# Fitting a minibinder to 4-carboxymuconolactone decarboxylase

The surface this binder covers lies near the N-terminus of 4-carboxymuconolactone decarboxylase, where two helical stretches, rich in charged and polar side chains, flank a short glycine-proline-alanine loop. The binder is a three-helix protein of 70 residues. Every structure and binding verdict here comes from computation, not experiment.

Target sequence: MSKEQDFQAGLQLRRDMFGPAGSDQQIESATEFTSAMQDIVTRYCFGEVWSRPPLDRKTRSMLTLAIVATLSRPNQLKAHVRGAIANGVSKEEIREVFLHTMIYAGVPAAVDSFVSAAEVLKDMGLD

Starting binder: SSGIEDPELYAEALVFGKDVFKGYYDNLSTDKKERKKQFQAAKDKLRDYARENGFSEEDFEKIFKSMPSQ

In silico complex, binder last:
Amino acid sequence: MSKEQDFQAGLQLRRDMFGPAGSDQQIESATEFTSAMQDIVTRYCFGEVWSRPPLDRKTRSMLTLAIVATLSRPNQLKAHVRGAIANGVSKEEIREVFLHTMIYAGVPAAVDSFVSAAEVLKDMGLD
Amino acid sequence: SSGIEDPELYAEALVFGKDVFKGYYDNLSTDKKERKKQFQAAKDKLRDYARENGFSEEDFEKIFKSMPSQ
Repeated sequence: MSKEQDFQAGLQLRRDMFGPAGSDQQIESATEFTSAMQDIVTRYCFGEVWSRPPLDRKTRSMLTLAIVATLSRPNQLKAHVRGAIANGVSKEEIREVFLHTMIYAGVPAAVDSFVSAAEVLKDMGLD
Repeated sequence: SSGIEDPELYAEALVFGKDVFKGYYDNLSTDKKERKKQFQAAKDKLRDYARENGFSEEDFEKIFKSMPSQ
């Protein structure tokens, strides 16, 4: 009921942000080892937290970019650049998120984020 | 070994893939095992199209990552 509603909302948000490659792919390829993690990611992270007011999807994407840039997680950063574009963040806004991150998280993390994001933007035809 | 030197051919692959995944979303089964088969079939159809048109597996993955939510 509530958990199933959260799962369906979360799955649709994952599709909106990442396409089937970043949603249905992970869920349908989940194993015994990864299935609980995929359920929690879909239901709780995307279905509940991402859906909460008053922050909209665009704002949450910009927060997420700053966090994953700081943590230096290049695969997560690349996925969330695609997701941010899907949520209406412009490439100019992405630039400013990383510049702001640099002030507080340091130059190396920001430089790595620019490199990863440039790769994704090129792949998307937005460079 | 990539066949993607033609931007128009790449755009056609994106259009083909969008149509494939629209069909997937529009026809989803209520059965979990059947949905898994439907997803793999949609992905395989795009992969076969990409291969037939000279795209590398790397290029297929880029196309696949660009597929829409609906």

Each candidate mutates the reference, meaning the best binder so far, and is compared with it. The starting design is the first reference.

## The rim and the helical face

Candidate 1 puts tryptophan in place of Lys32 and alanine in place of Lys62. These lysines only graze the target's Glu28 and Asp123, respectively. Does the pair reduce binding?

Prediction: Yes, it reduces it, and the binder has no reliable placement. Losing positive charges near acidic residues may matter, but such faint contacts explain little.

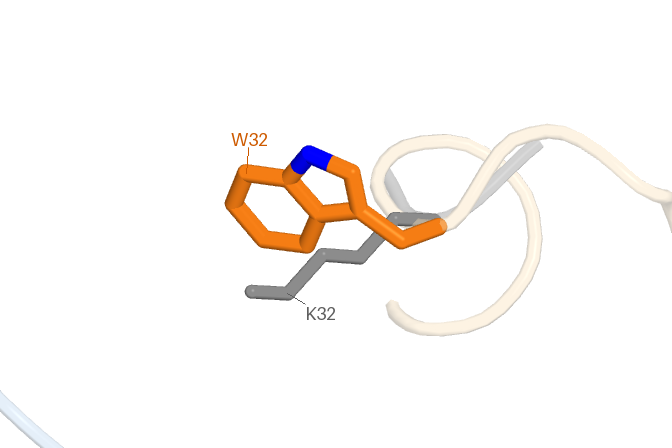
Tryptophan in place of Lys32, with no target residue near enough to draw; close-ups show old side chains in gray, new ones in orange and target residues in blue. In every panel, a dashed line is a polar contact in that particular model; the text counts only contacts that most of the models share.

Candidate 2 has asparagine in place of Tyr24, which hydrogen-bonds to and rests against target Asp24, and tyrosine in place of Phe39, which lies across target Asp24, Gln25 and Glu28. Does this lower affinity?

Prediction: Yes, sharply, leaving the binding position uncertain. Asparagine may be too short to reach Asp24, or the added hydroxyl may crowd the surface.

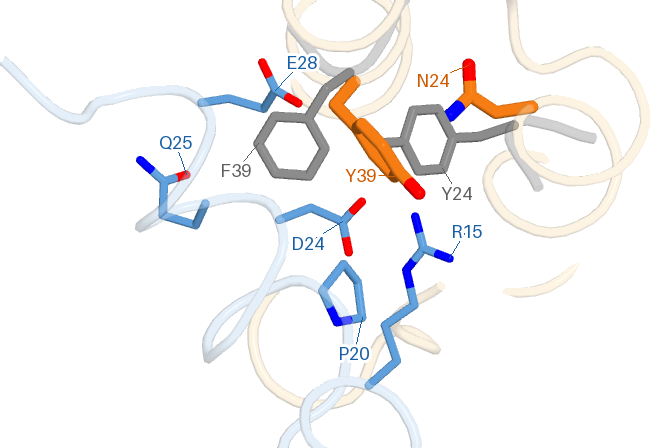
Asn24 and Tyr39, overlaid on the earlier pose, near target Arg15, Asp24, Gln25 and Glu28.

## The edges near target Arg15 and Glu28

Candidate 3 tries valine in place of Leu28 and asparagine in place of Gln70, loop residues that brush target Arg15 and Gln12, respectively. Is that a gain or a loss for binding?

Prediction: Seemingly a gain, and this becomes the reference. Val28 still brushes Arg15, and Asn70 has no steady partner. Elsewhere, binder Arg35 gains contact with target Phe7 and a salt bridge to target Glu28, while binder Ser69 leaves Arg15 and shifts its hydrogen bond to the backbone of target Asp16. The benefit may therefore be indirect.

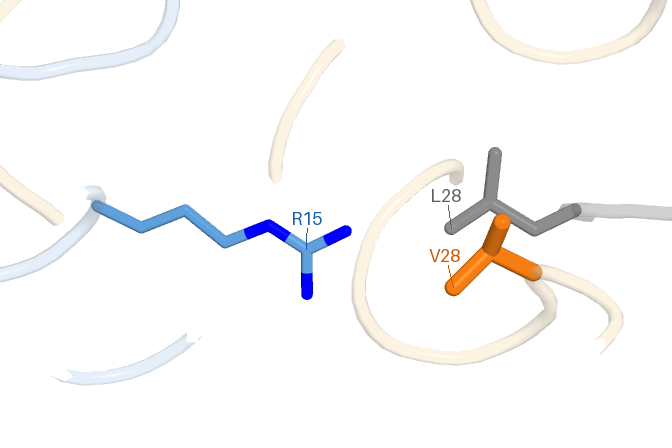
Valine in place of Leu28, beside target Arg15.

Candidate 4 places alanine in place of Lys36, which leans on target Glu28 from the binder's second helix. Does it weaken binding?

Prediction: No, it strengthens it, and Ala36 joins the reference. Alanine hardly reaches Glu28, and binder Arg35 loses target Phe7, so the contacts do not explain the gain. Lysine's charge is evidently dispensable here in the model.

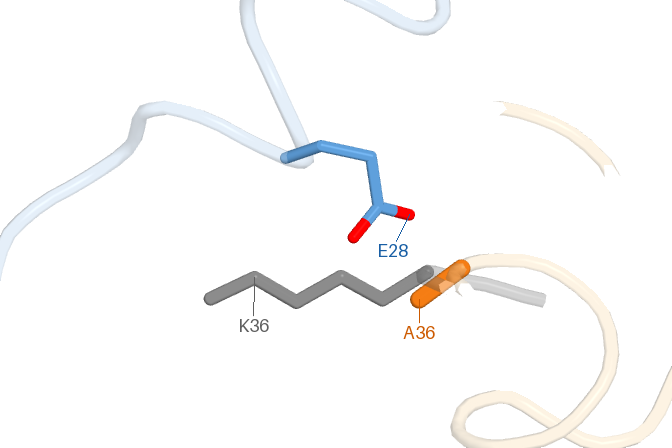
Alanine in place of Lys36, beside target Glu28.

## The binder's C-terminal tail

Candidate 5 has glutamine in place of Met67, which rests on target Pro20, and proline in place of Ser69, which touches target Asp16 and Met17 and hydrogen-bonds to the Asp16 backbone. Does binding drop?

Prediction: No, it climbs a long way, and both mutations carry forward. Gln67 keeps the Pro20 contact, and Pro69 settles against target Met17 and Ala86. Binder Asn70 now lies along target Arg15, with a hydrogen bond between their backbones. Proline may stiffen the tail while offering a nonpolar ring, though its share of the gain is not isolated.

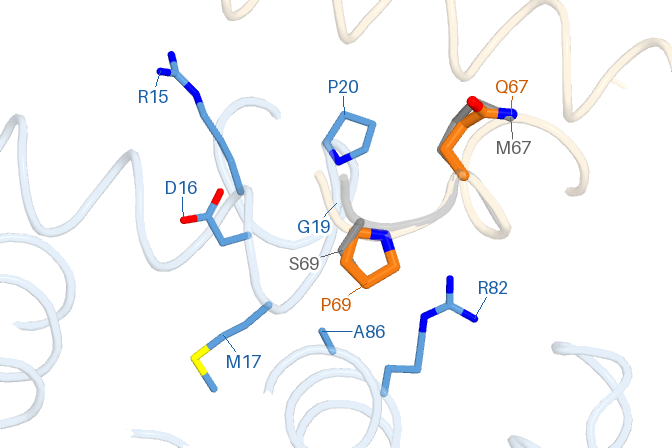
Gln67 and Pro69 near target Arg15, Met17, Pro20 and Ala86.

Candidate 6 uses histidine in place of Pro68, which skims target Gly19 and Pro20, and glutamine in place of Pro69, the partner of target Met17 and Ala86. Does this reduce binding?

Prediction: Yes, greatly, and no dependable arrangement emerges. Removing consecutive prolines probably loosens the tail.

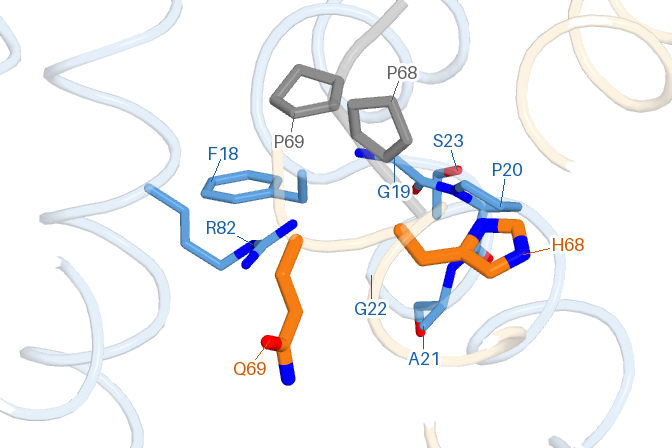
His68 and Gln69, overlaid on the earlier pose, near target Gly19, Pro20 and Arg82.

## Around the target's Pro20 loop

Candidate 7 puts glutamine in place of Tyr24, the partner of target Asp24, and leucine in place of Phe64, which covers target Pro20, Ala21 and Gln25. Does affinity fall?

Prediction: Yes, steeply, with the docking left unresolved. Both mutations remove broad aromatic surfaces, and either could be responsible.

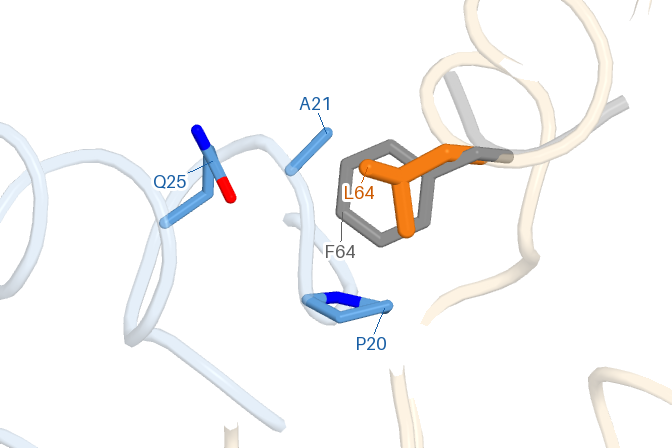
Leucine in place of Phe64, near target Pro20, Ala21 and Gln25.

Candidate 8 has glutamate in place of Phe64, over that same patch, and leucine in place of Lys65, which grazes target Ala21. A gain or a loss?

Prediction: Seemingly a large loss. Glu64 gives up Pro20 and only skims Ala21 and Gln25, while Leu65 remains peripheral. A carboxylate is probably a poor cover for a largely nonpolar loop.

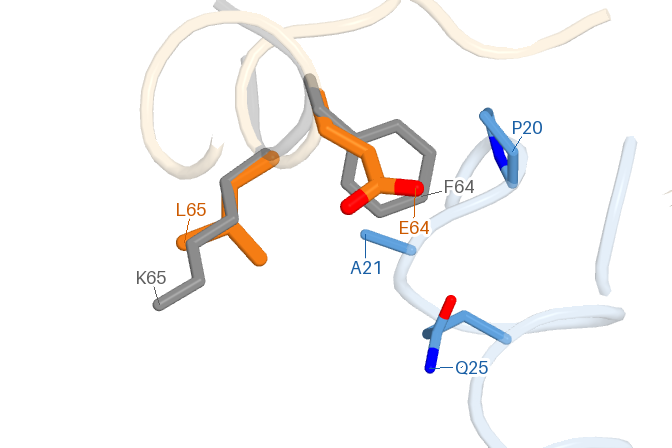
Glu64 and Leu65 near target Pro20, Ala21 and Gln25.

Candidate 9 sets leucine in place of Phe21, which presses on target Pro20, and leucine in place of Ala36, just within reach of target Glu28. Is binding weakened?

Prediction: Yes, severely, and the binder's position becomes doubtful. Aromatic rings stack well on proline, so losing Phe21 is a plausible cause, as is added bulk at 36.

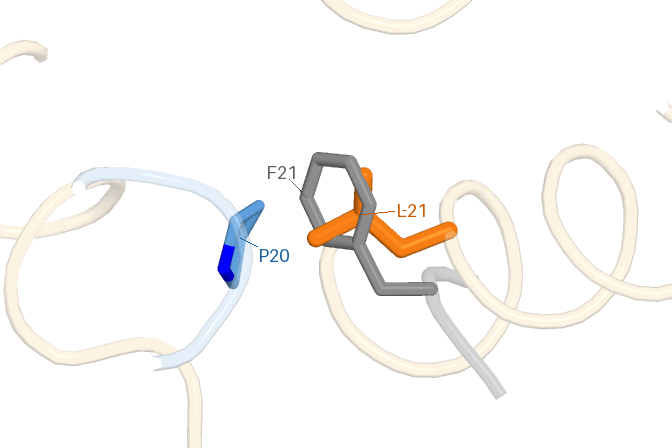
Leucine in place of Phe21, beside target Pro20.

Candidate 10 makes a single mutation, isoleucine in place of Phe64, the ring spanning target Pro20, Ala21 and Gln25. Does binding drop?

Prediction: Yes, it drops. Ile64 makes only glancing contact with Pro20 and Ala21 and misses Gln25. Being hydrophobic seems insufficient: the site appears to need the ring's reach and flat face.

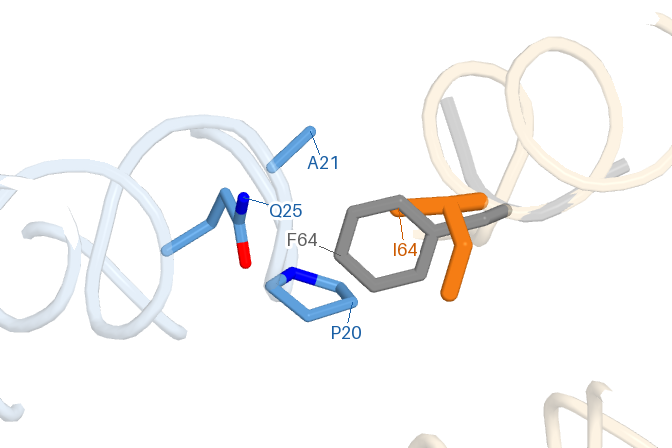
Isoleucine in place of Phe64, near target Pro20, Ala21 and Gln25.

Candidate 11 combines arginine in place of Phe64, on the Pro20 patch, with glycine in place of Pro69, against target Met17 and Ala86. Does this reduce binding?

Prediction: Yes, heavily, and the complex cannot be modelled with confidence. Arginine brings charge to a nonpolar contact and glycine frees the backbone, so both areas may suffer.

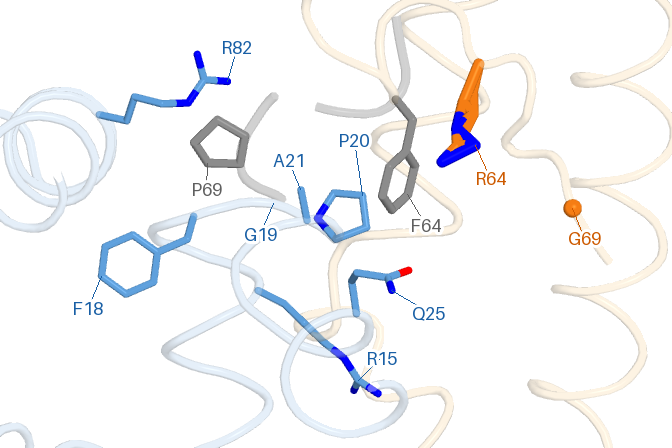
Arg64 and Gly69, overlaid on the earlier pose, near target Arg15, Pro20, Ala21 and Gln25.

Candidate 12 has phenylalanine in place of Gln67, which rests on target Pro20, and glutamine in place of Pro68, which skims target Gly19 and Pro20. Does it reduce affinity?

Prediction: Yes, by a wide margin, with no trustworthy placement. Another ring may not fit around Pro20, or Pro68 may shape the tail more than its light contacts suggest.

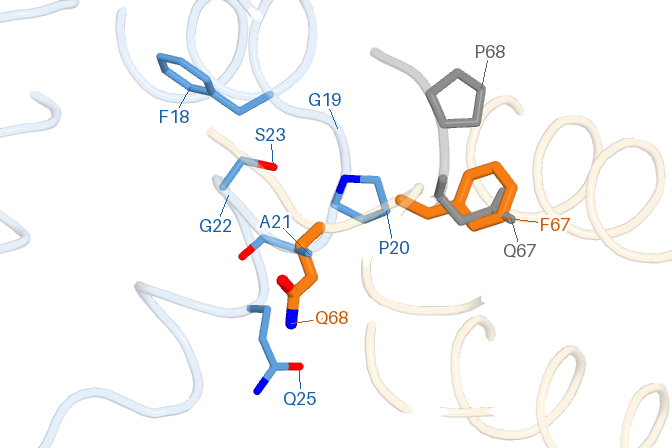
Phe67 and Gln68, overlaid on the earlier pose, near target Gly19, Pro20 and Ala21.

## The helices on either side of the loop

Candidate 13 puts glutamate in place of Tyr25, which lies against target Arg15, and phenylalanine in place of Pro68, at the edge of target Gly19 and Pro20. Does binding gain or lose?

Prediction: Seemingly it loses a great deal. Glu25 keeps Arg15 and forms a salt bridge with it, but sits near the like charge of target Asp24. Phe68 meets Pro20, yet binder Pro69 leaves Met17 and Ala86, and Asn70 loses its backbone bond to Arg15. Repulsion and a displaced tail may outweigh the new contacts.

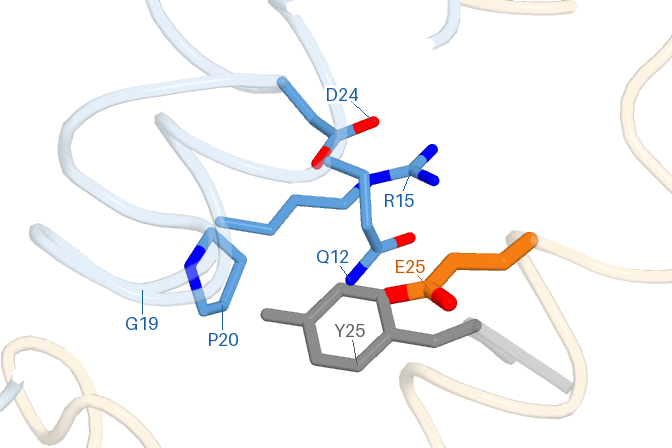
Glutamate in place of Tyr25, near target Arg15 and Asp24.

Candidate 14 tries histidine in place of Phe39, which spans target Asp24, Gln25 and Glu28, and serine in place of Lys65, which grazes target Ala21. Does this weaken binding?

Prediction: Yes, greatly. His39 still touches Asp24 and Glu28 and hydrogen-bonds to Gln25, while Ser65 brushes Ala21 and target Arg82. The contacts hardly explain so large a loss, though burying a more polar ring may be costly.

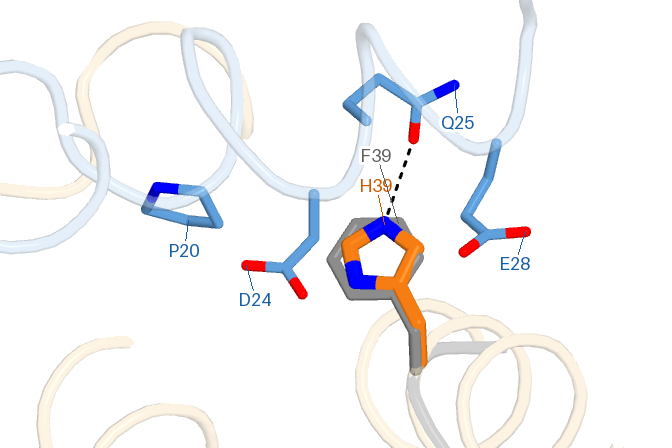
Histidine in place of Phe39, near target Asp24, Gln25 and Glu28.

Candidate 15 restores methionine in place of Gln67, on target Pro20, and adds isoleucine in place of Pro69, on target Met17 and Ala86. Does binding drop?

Prediction: Yes, it drops steeply. Met67 keeps Pro20, but Ile69 moves onto target Asp16. Binder Asn70 lets go of target Arg15, and binder Thr30 of target Gln8. This fits the idea that proline positions the tail, although Met67 may contribute to the loss.

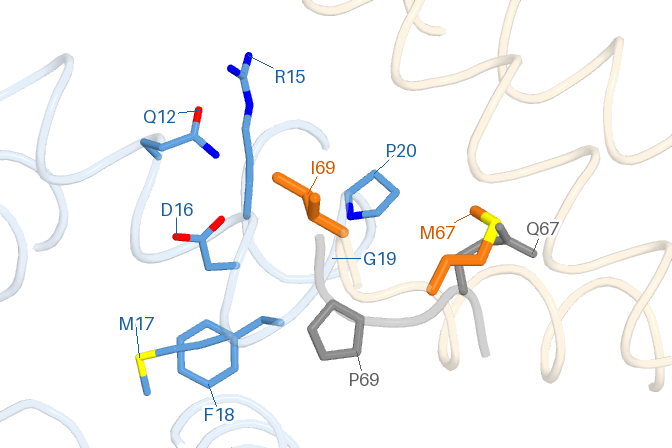
Met67 and Ile69 near target Arg15, Asp16, Met17 and Pro20.

Candidate 16 pairs serine in place of Ala36, which just reaches target Glu28, with isoleucine in place of Phe64, over target Pro20, Ala21 and Gln25. Does it reduce binding?

Prediction: Yes, it reduces it. Ser36 hydrogen-bonds to Glu28, but binder Arg35 loses its salt bridge there, and Ile64 only brushes Ala21. Isoleucine is unfavorable alone, and serine does not rescue it.

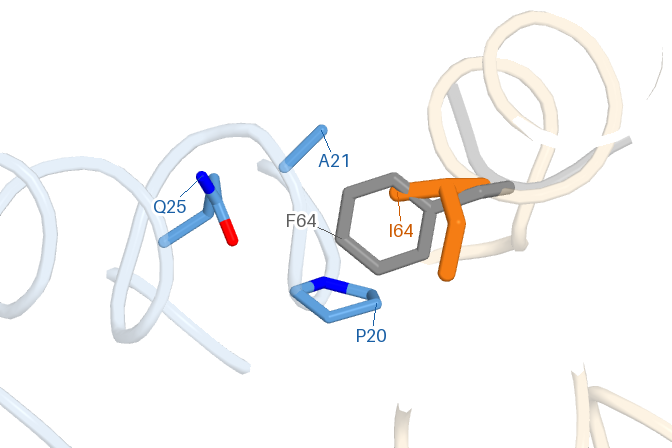
Isoleucine in place of Phe64, with target Pro20, Ala21 and Gln25.

Candidate 17 has glutamate in place of Tyr25, against target Arg15, and proline in place of Asn70, which lies along Arg15, bonds to its backbone and hydrogen-bonds to target Asp16. Does affinity fall?

Prediction: Yes, sharply. Glu25 touches Arg15 without a salt bridge, and Pro70 merely grazes target Met124. Binder Pro69 loses Met17 and Ala86, and Thr30 loses Gln8. Proline lacks a backbone NH and restricts the chain, which could unseat the tail, but candidate 13 also carries Glu25 and loses the same Pro69 contacts.

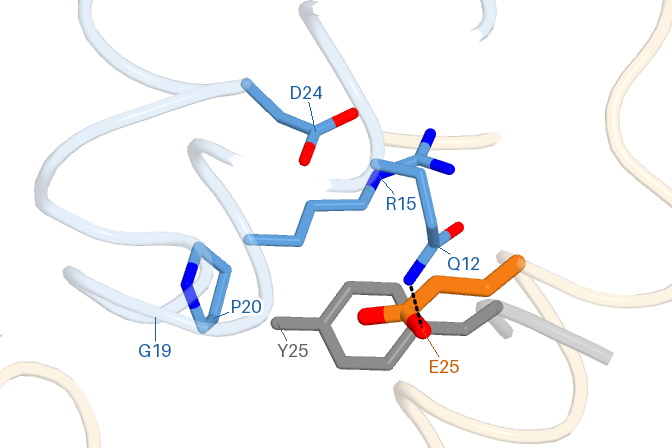
Glutamate in place of Tyr25, near target Gln12, Arg15 and Asp24.

## What this target wants

The best design is candidate 5, carrying Val28, Ala36, Gln67, Pro69 and Asn70. It is predicted to bind far better than the start, with a confidently modelled interface.

Final binder: SSGIEDPELYAEALVFGKDVFKGYYDNVSTDKKERAKQFQAAKDKLRDYARENGFSEEDFEKIFKSQPPN

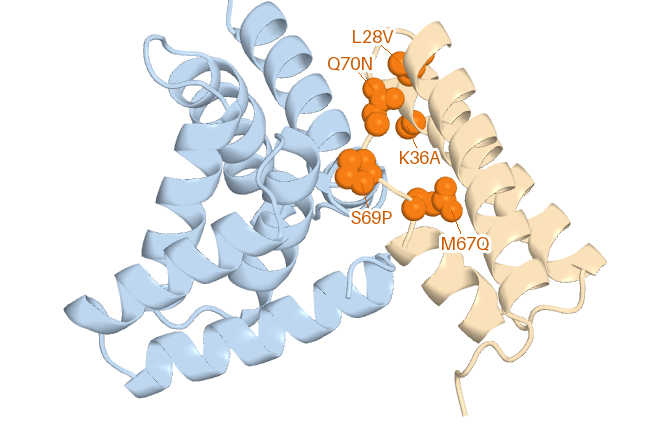
The final complex, with the target in pale blue, the binder in pale orange and side chains that differ from the start as orange spheres.

The predictions favor aromatic side chains on the binder's helices: Phe21 and Phe64 around target Pro20, Tyr24 at target Asp24, Tyr25 against target Arg15, and Phe39 across target Asp24, Gln25 and Glu28. The case is firmest for Phe64, the only one replaced on its own.

Around these rings, the favored binder has Arg35 paired with target Glu28 and touching target Leu11, Lys43 hydrogen-bonded to target Gln25, and a small alanine at 36. Its tail puts Gln67 on target Pro20, keeps prolines at 68 and 69, the latter against target Met17 and Ala86, and ends with Asn70 holding target Arg15 and Asp16.

The predictions discourage aliphatic or charged replacements at 64, glutamate at 25 and giving up the tail's prolines, though most of that evidence comes from paired mutations. They also warn against trading a well-seated ring for a hydrogen bond or salt bridge: on this surface, a new polar contact is no guarantee of better predicted binding.